The target is an archaeal Death-on-curing family protein.

Target sequence: MVELTAKMIIEIHDTIIQRYGGLPGILCQGTIDYLVSMINDEPDHFKKAALALHLIALHPFNDGQKKTGFQLADNILRMNGLRLSTSKEKICGVLCKIAEYNCMLDEIERRLRENTLET

Starting nanobody sequence: DVQLVESGGGLVQPGGSLRLSCAASGFTFSDYDMGWFRQAPGKEREFIGTILIGGSPFWYAVSEKGRFTISRDNSKNTLYLQMNSLRPEDTAVYYCAREALVFDDDPEDYWGQGTLVTVSS

Computed backbone of the complex, before any changes:
Amino acid sequence: MVELTAKMIIEIHDTIIQRYGGLPGILCQGTIDYLVSMINDEPDHFKKAALALHLIALHPFNDGQKKTGFQLADNILRMNGLRLSTSKEKICGVLCKIAEYNCMLDEIERRLRENTLET
Amino acid sequence: DVQLVESGGGLVQPGGSLRLSCAASGFTFSDYDMGWFRQAPGKEREFIGTILIGGSPFWYAVSEKGRFTISRDNSKNTLYLQMNSLRPEDTAVYYCAREALVFDDDPEDYWGQGTLVTVSS
């Protein structure tokens, strides 16, 4: 029911840069707007989270794509009483292959379902 | 030391309103997303929602949308929860939290001690 906005993604990115460092700034606003549209049109929360991780491959920011994508996915899951596993090994097992960036969204969704916990 | 101190709880009649506050200290408040939880007697804790550093909220439950508003004042290191149209089902201990990020070394949220809200005629 909560509609995602570009401002929310940018604020998540701001938190990531403030916490972990890196070069701030947006390379492509249109990419952020596209992702917002795709996520808002998707009714399934695991598929929404998979689309959030697609952010990693689109590089809309100078730095912090990976952490921003994971954090957005976790926020989406938390809206539905779920959360990503806090184990870095499990997170890497699901999503460290995002450097490959050619993973199909269905594969990303399957890996997310395997690495979430109820809250 | 990280401290989160909730206040503003109390007894209120159905249909009433309360504004809860959470005073934060021991960390740079403006660097952290913050959240509200509640725990009713005999139930598990329930996320109410998150507010991002720039003031954009996330909501966890549809039934809370339109009745509850999360806000923050970074100049006062204070998080707020405005609760309107209160119902007996809203009776719970309300907690604020500093939310952990997925990649934090300590992945656990930090929680306050809570403030009791009782909604009863």

All structures here are predicted, and every binding outcome is computed from them rather than measured.

If we introduce P57V in the binder's CDR2, what we see is tighter predicted binding. Pro57 only grazes target Met8, whereas valine rests against target Lys7, Met8 and Glu11. Neighboring contacts also shift, with binder Ser56 gaining a hydrogen bond to target Lys7 and losing a backbone one to Glu11. Either added packing or release from proline's backbone constraint could be responsible. This design becomes the reference, on which we build until another improves on it.

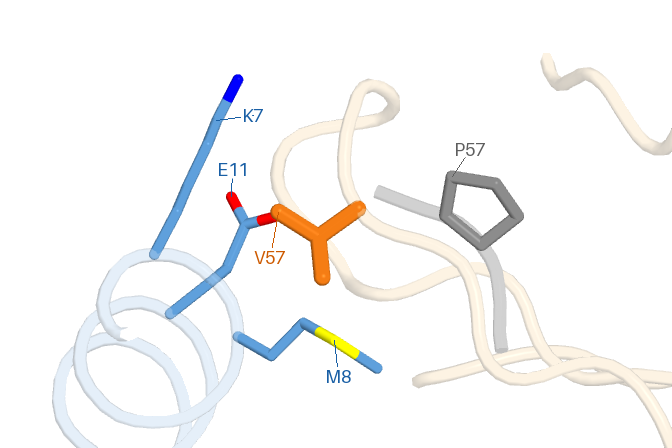
P57V beside target Lys7, Met8 and Glu11, with the old binder laid onto the new pose, the old side chain gray, the new one orange and target residues blue. In every panel, a dashed line is a polar contact in that particular model; some don't hold up in repeat predictions, and the text doesn't count them.

Think of L52V, also in CDR2, as a downgrade to predicted binding. Leu52 lies against target Glu11 and Ile12. Valine may be too short to reach them, but this design yields no reliable pose, so we cannot check its contacts. We keep leucine.

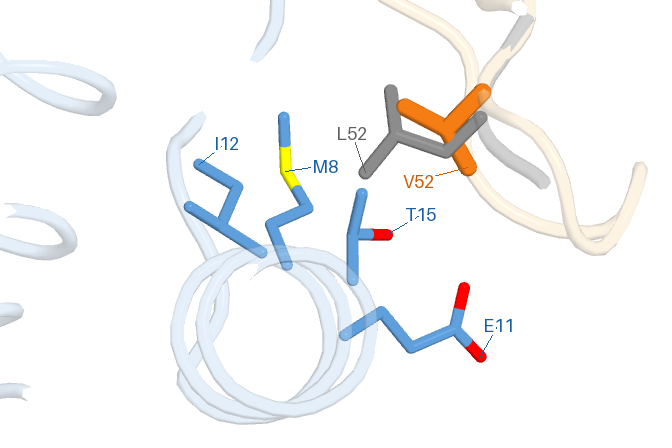
L52V with target Met8, Glu11, Ile12 and Thr15.

The modelled grip of the V57Y variant neither tightens nor loosens. Tyrosine gives up valine's contacts with target Lys7 and Glu11 and only brushes Met8, while binder Leu52 picks up Met8. Since valine's packing appears dispensable, the earlier gain may owe more to removing proline. The reference keeps Val57.

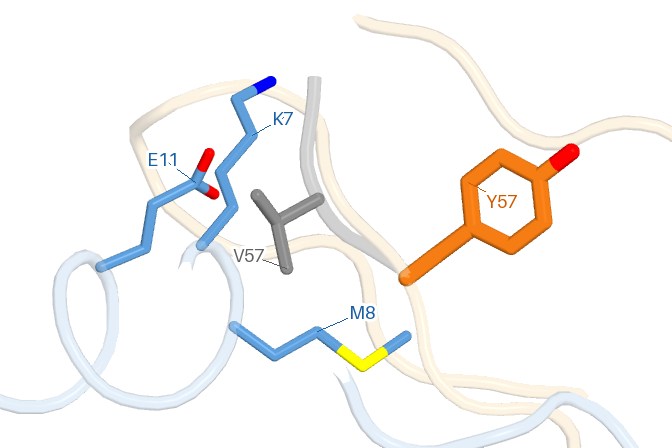
V57Y with target Lys7, Met8 and Glu11.

The G54R mutation in CDR2 boosts predicted affinity for the target. Glycine scarcely meets target Glu11, but arginine lies along Glu11 and Asp14 and forms a salt bridge with the latter. A long, positive side chain plausibly suits this acidic stretch of helix. This design is the new reference.

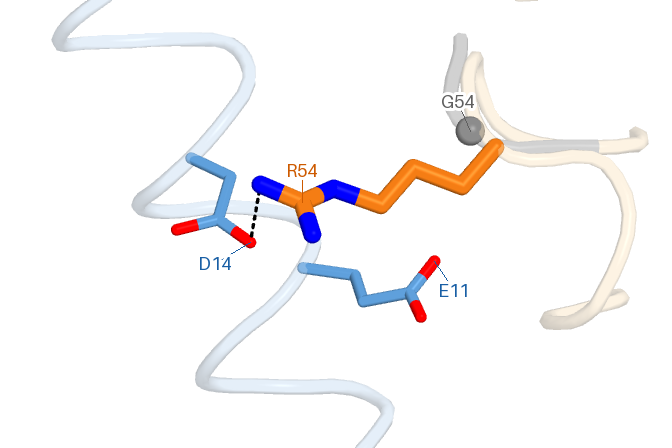
G54R with target Glu11 and Asp14.

If we introduce F103M in CDR3, the computed binding is tighter. Phenylalanine contacts target Tyr20, Lys67, Phe70 and Ile91; methionine keeps Lys67 and Phe70, leaves the others and adds Lys66. Elsewhere, binder Leu101 now reaches target Ile16. A flexible hydrophobic chain may let the loop settle better than a rigid ring does. We carry Met103 forward.

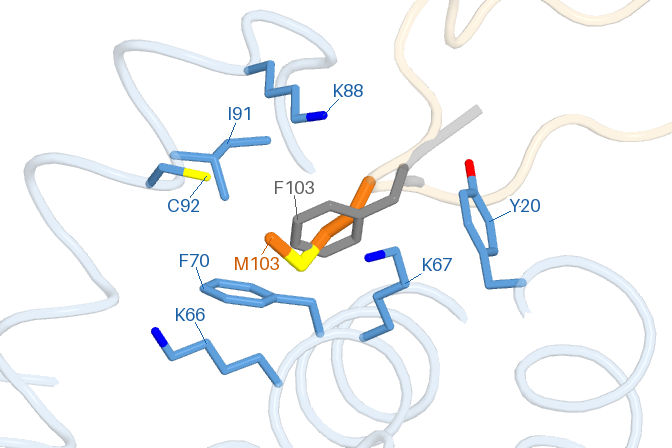
F103M among target Tyr20, Lys66, Lys67, Phe70 and Ile91.

Think of L101T in CDR3 as a step down in expected binding. Leucine nestles among target Thr15, Ile16, Arg19, Tyr20 and Gln71. The smaller, polar threonine retains only Tyr20, and its new hydrogen bond there apparently cannot repay the lost packing. Leu101 stays.

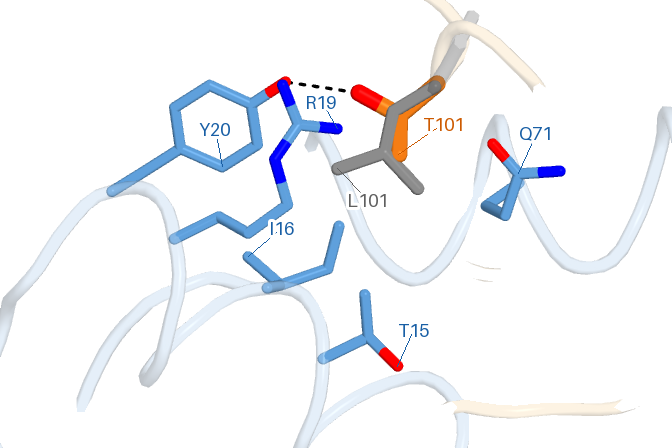
L101T with target Thr15, Ile16, Arg19, Tyr20 and Gln71.

The grip of the D104H variant is predicted to loosen. In CDR3, Asp104 forms a salt bridge with target Arg19 and a hydrogen bond with Tyr20. Histidine leans on Tyr20 and makes a backbone hydrogen bond with target Lys88, but it has no negative charge to offer Arg19, which is the likely cost. The reference is unchanged.

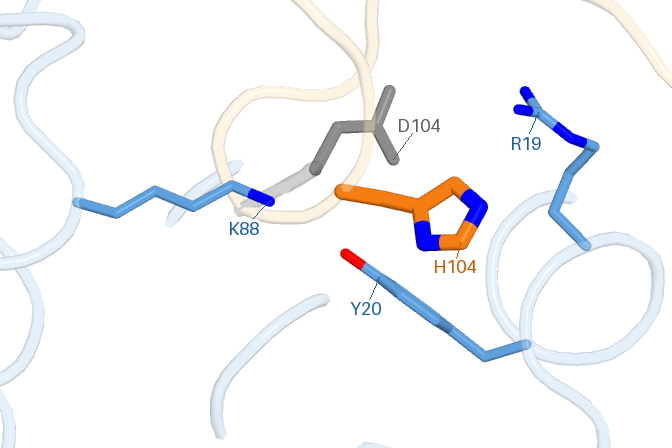
D104H with target Arg19, Tyr20 and Lys88.

The D31Y mutation in CDR1 leaves predicted affinity about where it was. Both side chains hydrogen-bond to target Gln18. Tyrosine also presses against that residue, while binder Ser30 loses its backbone hydrogen bond to it, so the changes may offset each other. We retain Asp31.

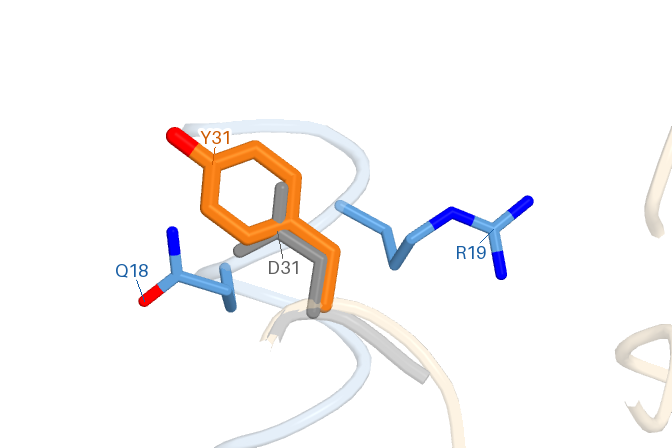
D31Y with target Gln18 and Arg19.

If we introduce D31N, we see steady binding in the prediction. Asparagine preserves the hydrogen bond to target Gln18 and adds some packing against it. This position therefore seems not to need a charge, at least while that bond survives. The mutation is not carried forward.

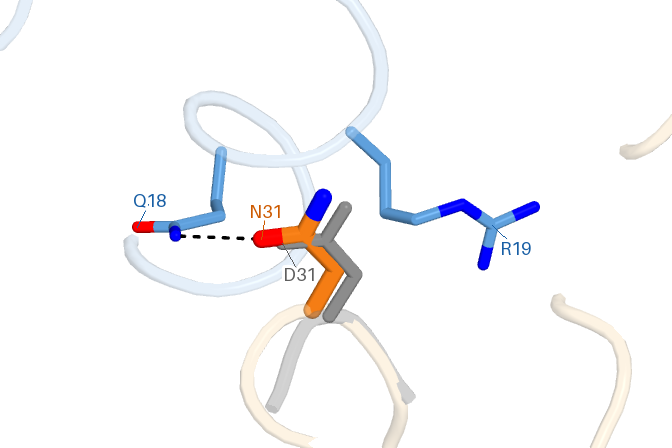
D31N with target Gln18 and Arg19.

Think of D109Y in CDR3 as neutral for modelled binding. Aspartate's salt bridge to target Arg83 gives way to a hydrogen bond from tyrosine to target Arg78, and binder Val102 gains contact with target Phe70 and Leu84. The exchange appears roughly even, and the reference keeps Asp109.

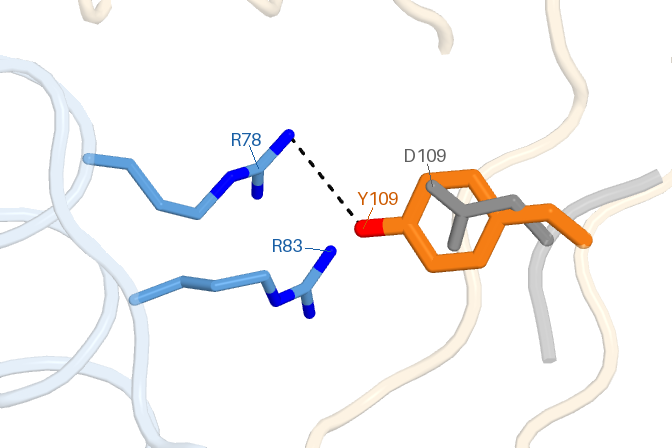
D109Y with target Arg78 and Arg83.

The computed grip of the L52I variant loosens. Isoleucine still meets target Glu11 but loses Ile12, and farther away the salt bridge from binder Asp109 to target Arg83 disappears. Isoleucine is as large as leucine, yet like valine it branches next to the backbone. Together, these designs suggest that the position depends on leucine's shape, so Leu52 remains.

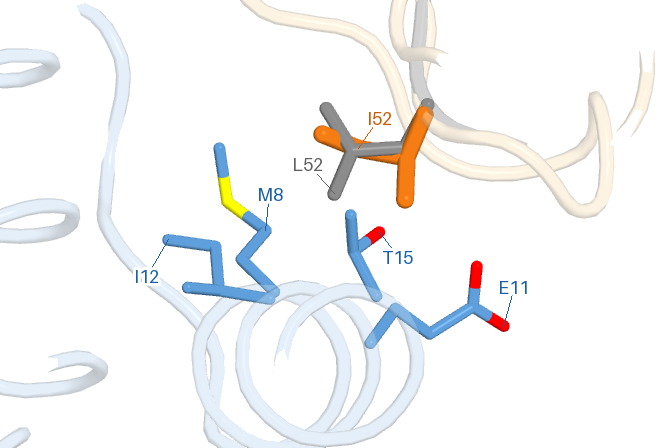
L52I with target Met8, Glu11, Ile12 and Thr15.

The D104R mutation compromises predicted affinity. Arginine abandons the salt bridge to target Arg19 and the hydrogen bond to Tyr20, lying instead against target Lys88. With histidine also faring worse, we can infer that this basic neighborhood prefers an acid. We keep Asp104.

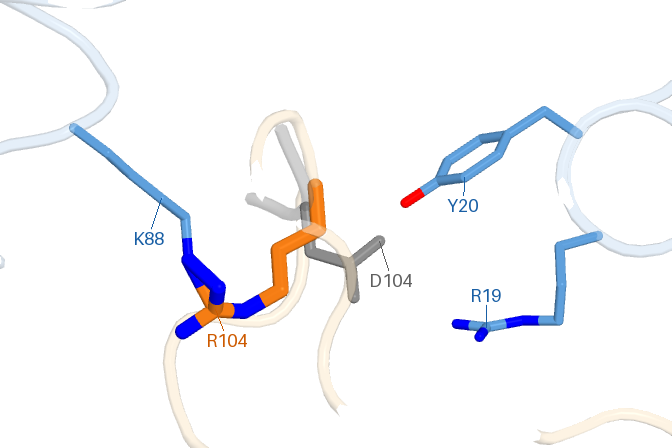
D104R with target Arg19, Tyr20 and Lys88.

If we introduce I53T in CDR2, the expected result is looser binding. Isoleucine sits against target Thr15 and Gln18, which threonine only skims, and binder Asp33 also loses its hydrogen bond to Thr15. The larger hydrophobic side chain probably helps seat this part of the binder on the helix. Ile53 stays.

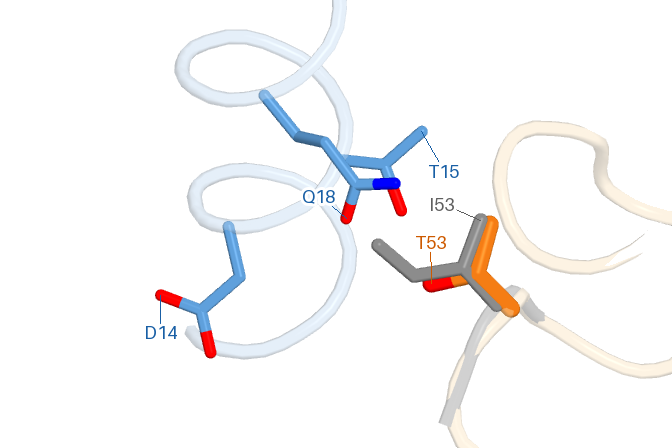
I53T with target Asp14, Thr15 and Gln18.

Think of V102R in CDR3 as a predicted downgrade. Valine fits against target Gln71 and Asp74, with a backbone hydrogen bond to Gln71. Arginine instead reaches target Phe70 and Leu84, bringing its charge close to target Arg83. Repulsion and the lost hydrogen bond may both contribute. The reference retains Val102.

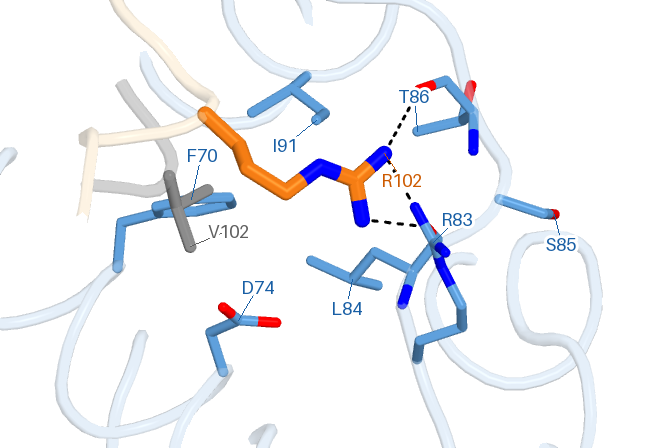
V102R with target Phe70, Asp74, Arg83 and Leu84.

The modelled grip of the R54G variant slackens. Restoring glycine removes the salt bridge to target Asp14 and nearly all contact with Glu11. This reversal supports the view that arginine matters even with Met103 present, and we keep Arg54.

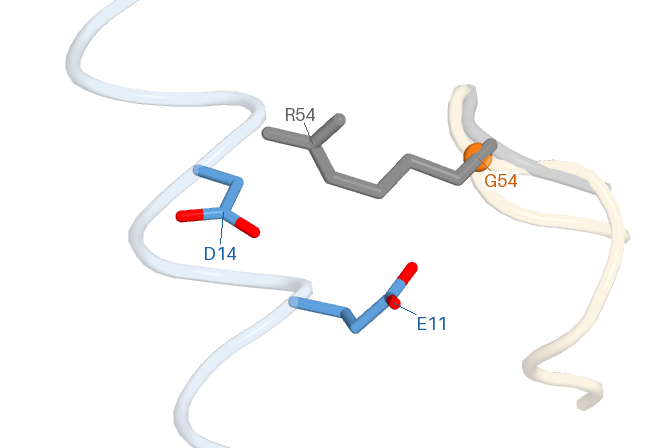
R54G with target Glu11 and Asp14.

The P107D mutation in CDR3 spares predicted affinity without improving it. Proline rests on target Thr86, whereas aspartate forms a salt bridge with target Arg19. Meanwhile, binder Leu101 loses contact with target Thr15, Ile16 and Arg19, which may cancel the benefit of the new charge pair. Pro107 stays.

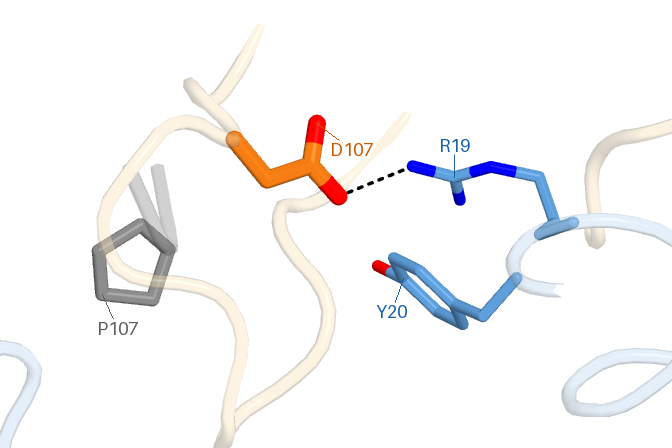
P107D with target Arg19 and Tyr20, the old binder laid onto the new pose.

The best design overall combines P57V, G54R and F103M. It is predicted to bind far better than the starting nanobody, with moderate confidence in its modelled interface.

Final sequence: DVQLVESGGGLVQPGGSLRLSCAASGFTFSDYDMGWFRQAPGKEREFIGTILIRGSVFWYAVSEKGRFTISRDNSKNTLYLQMNSLRPEDTAVYYCAREALVMDDDPEDYWGQGTLVTVSS

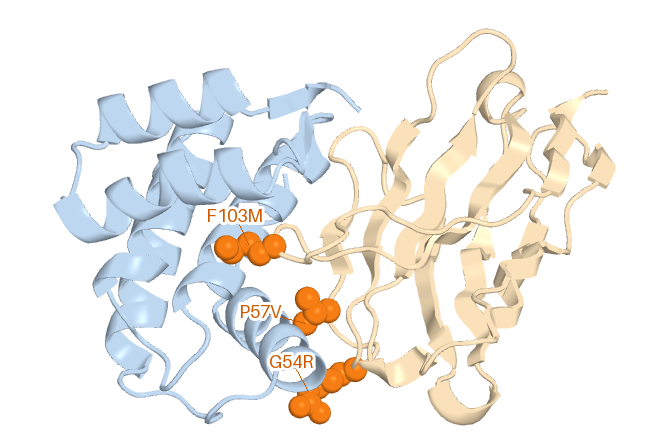
The final complex, with the target pale blue, the binder pale orange and the side chains changed by P57V, G54R and F103M as orange spheres.

What, then, does this target want? In the binder's CDR2, the predictions favor leucine at 52 against target Glu11 and Ile12, isoleucine at 53 against target Thr15 and Gln18, and arginine at 54 paired with target Asp14. Binder position 57 accepts valine or tyrosine in place of proline. Binder Trp59 lies in a largely hydrophobic patch that includes target Leu4, Met8, Leu72 and Ile76, although no mutation tests its importance.

In CDR3, the predictions favor hydrophobic side chains at Leu101, Val102 and Met103, followed by an acid at 104 facing target Arg19 and Tyr20. Binder Glu99 and Asp105 add untested salt bridges to target Arg78 and Lys88, respectively, while binder positions 31, 107 and 109 tolerate the replacements tried. The changes they disfavor in the binder are branching near the backbone at 52, a small polar residue at 53 or 101, glycine at 54, arginine at 102, and loss of the negative charge at 104.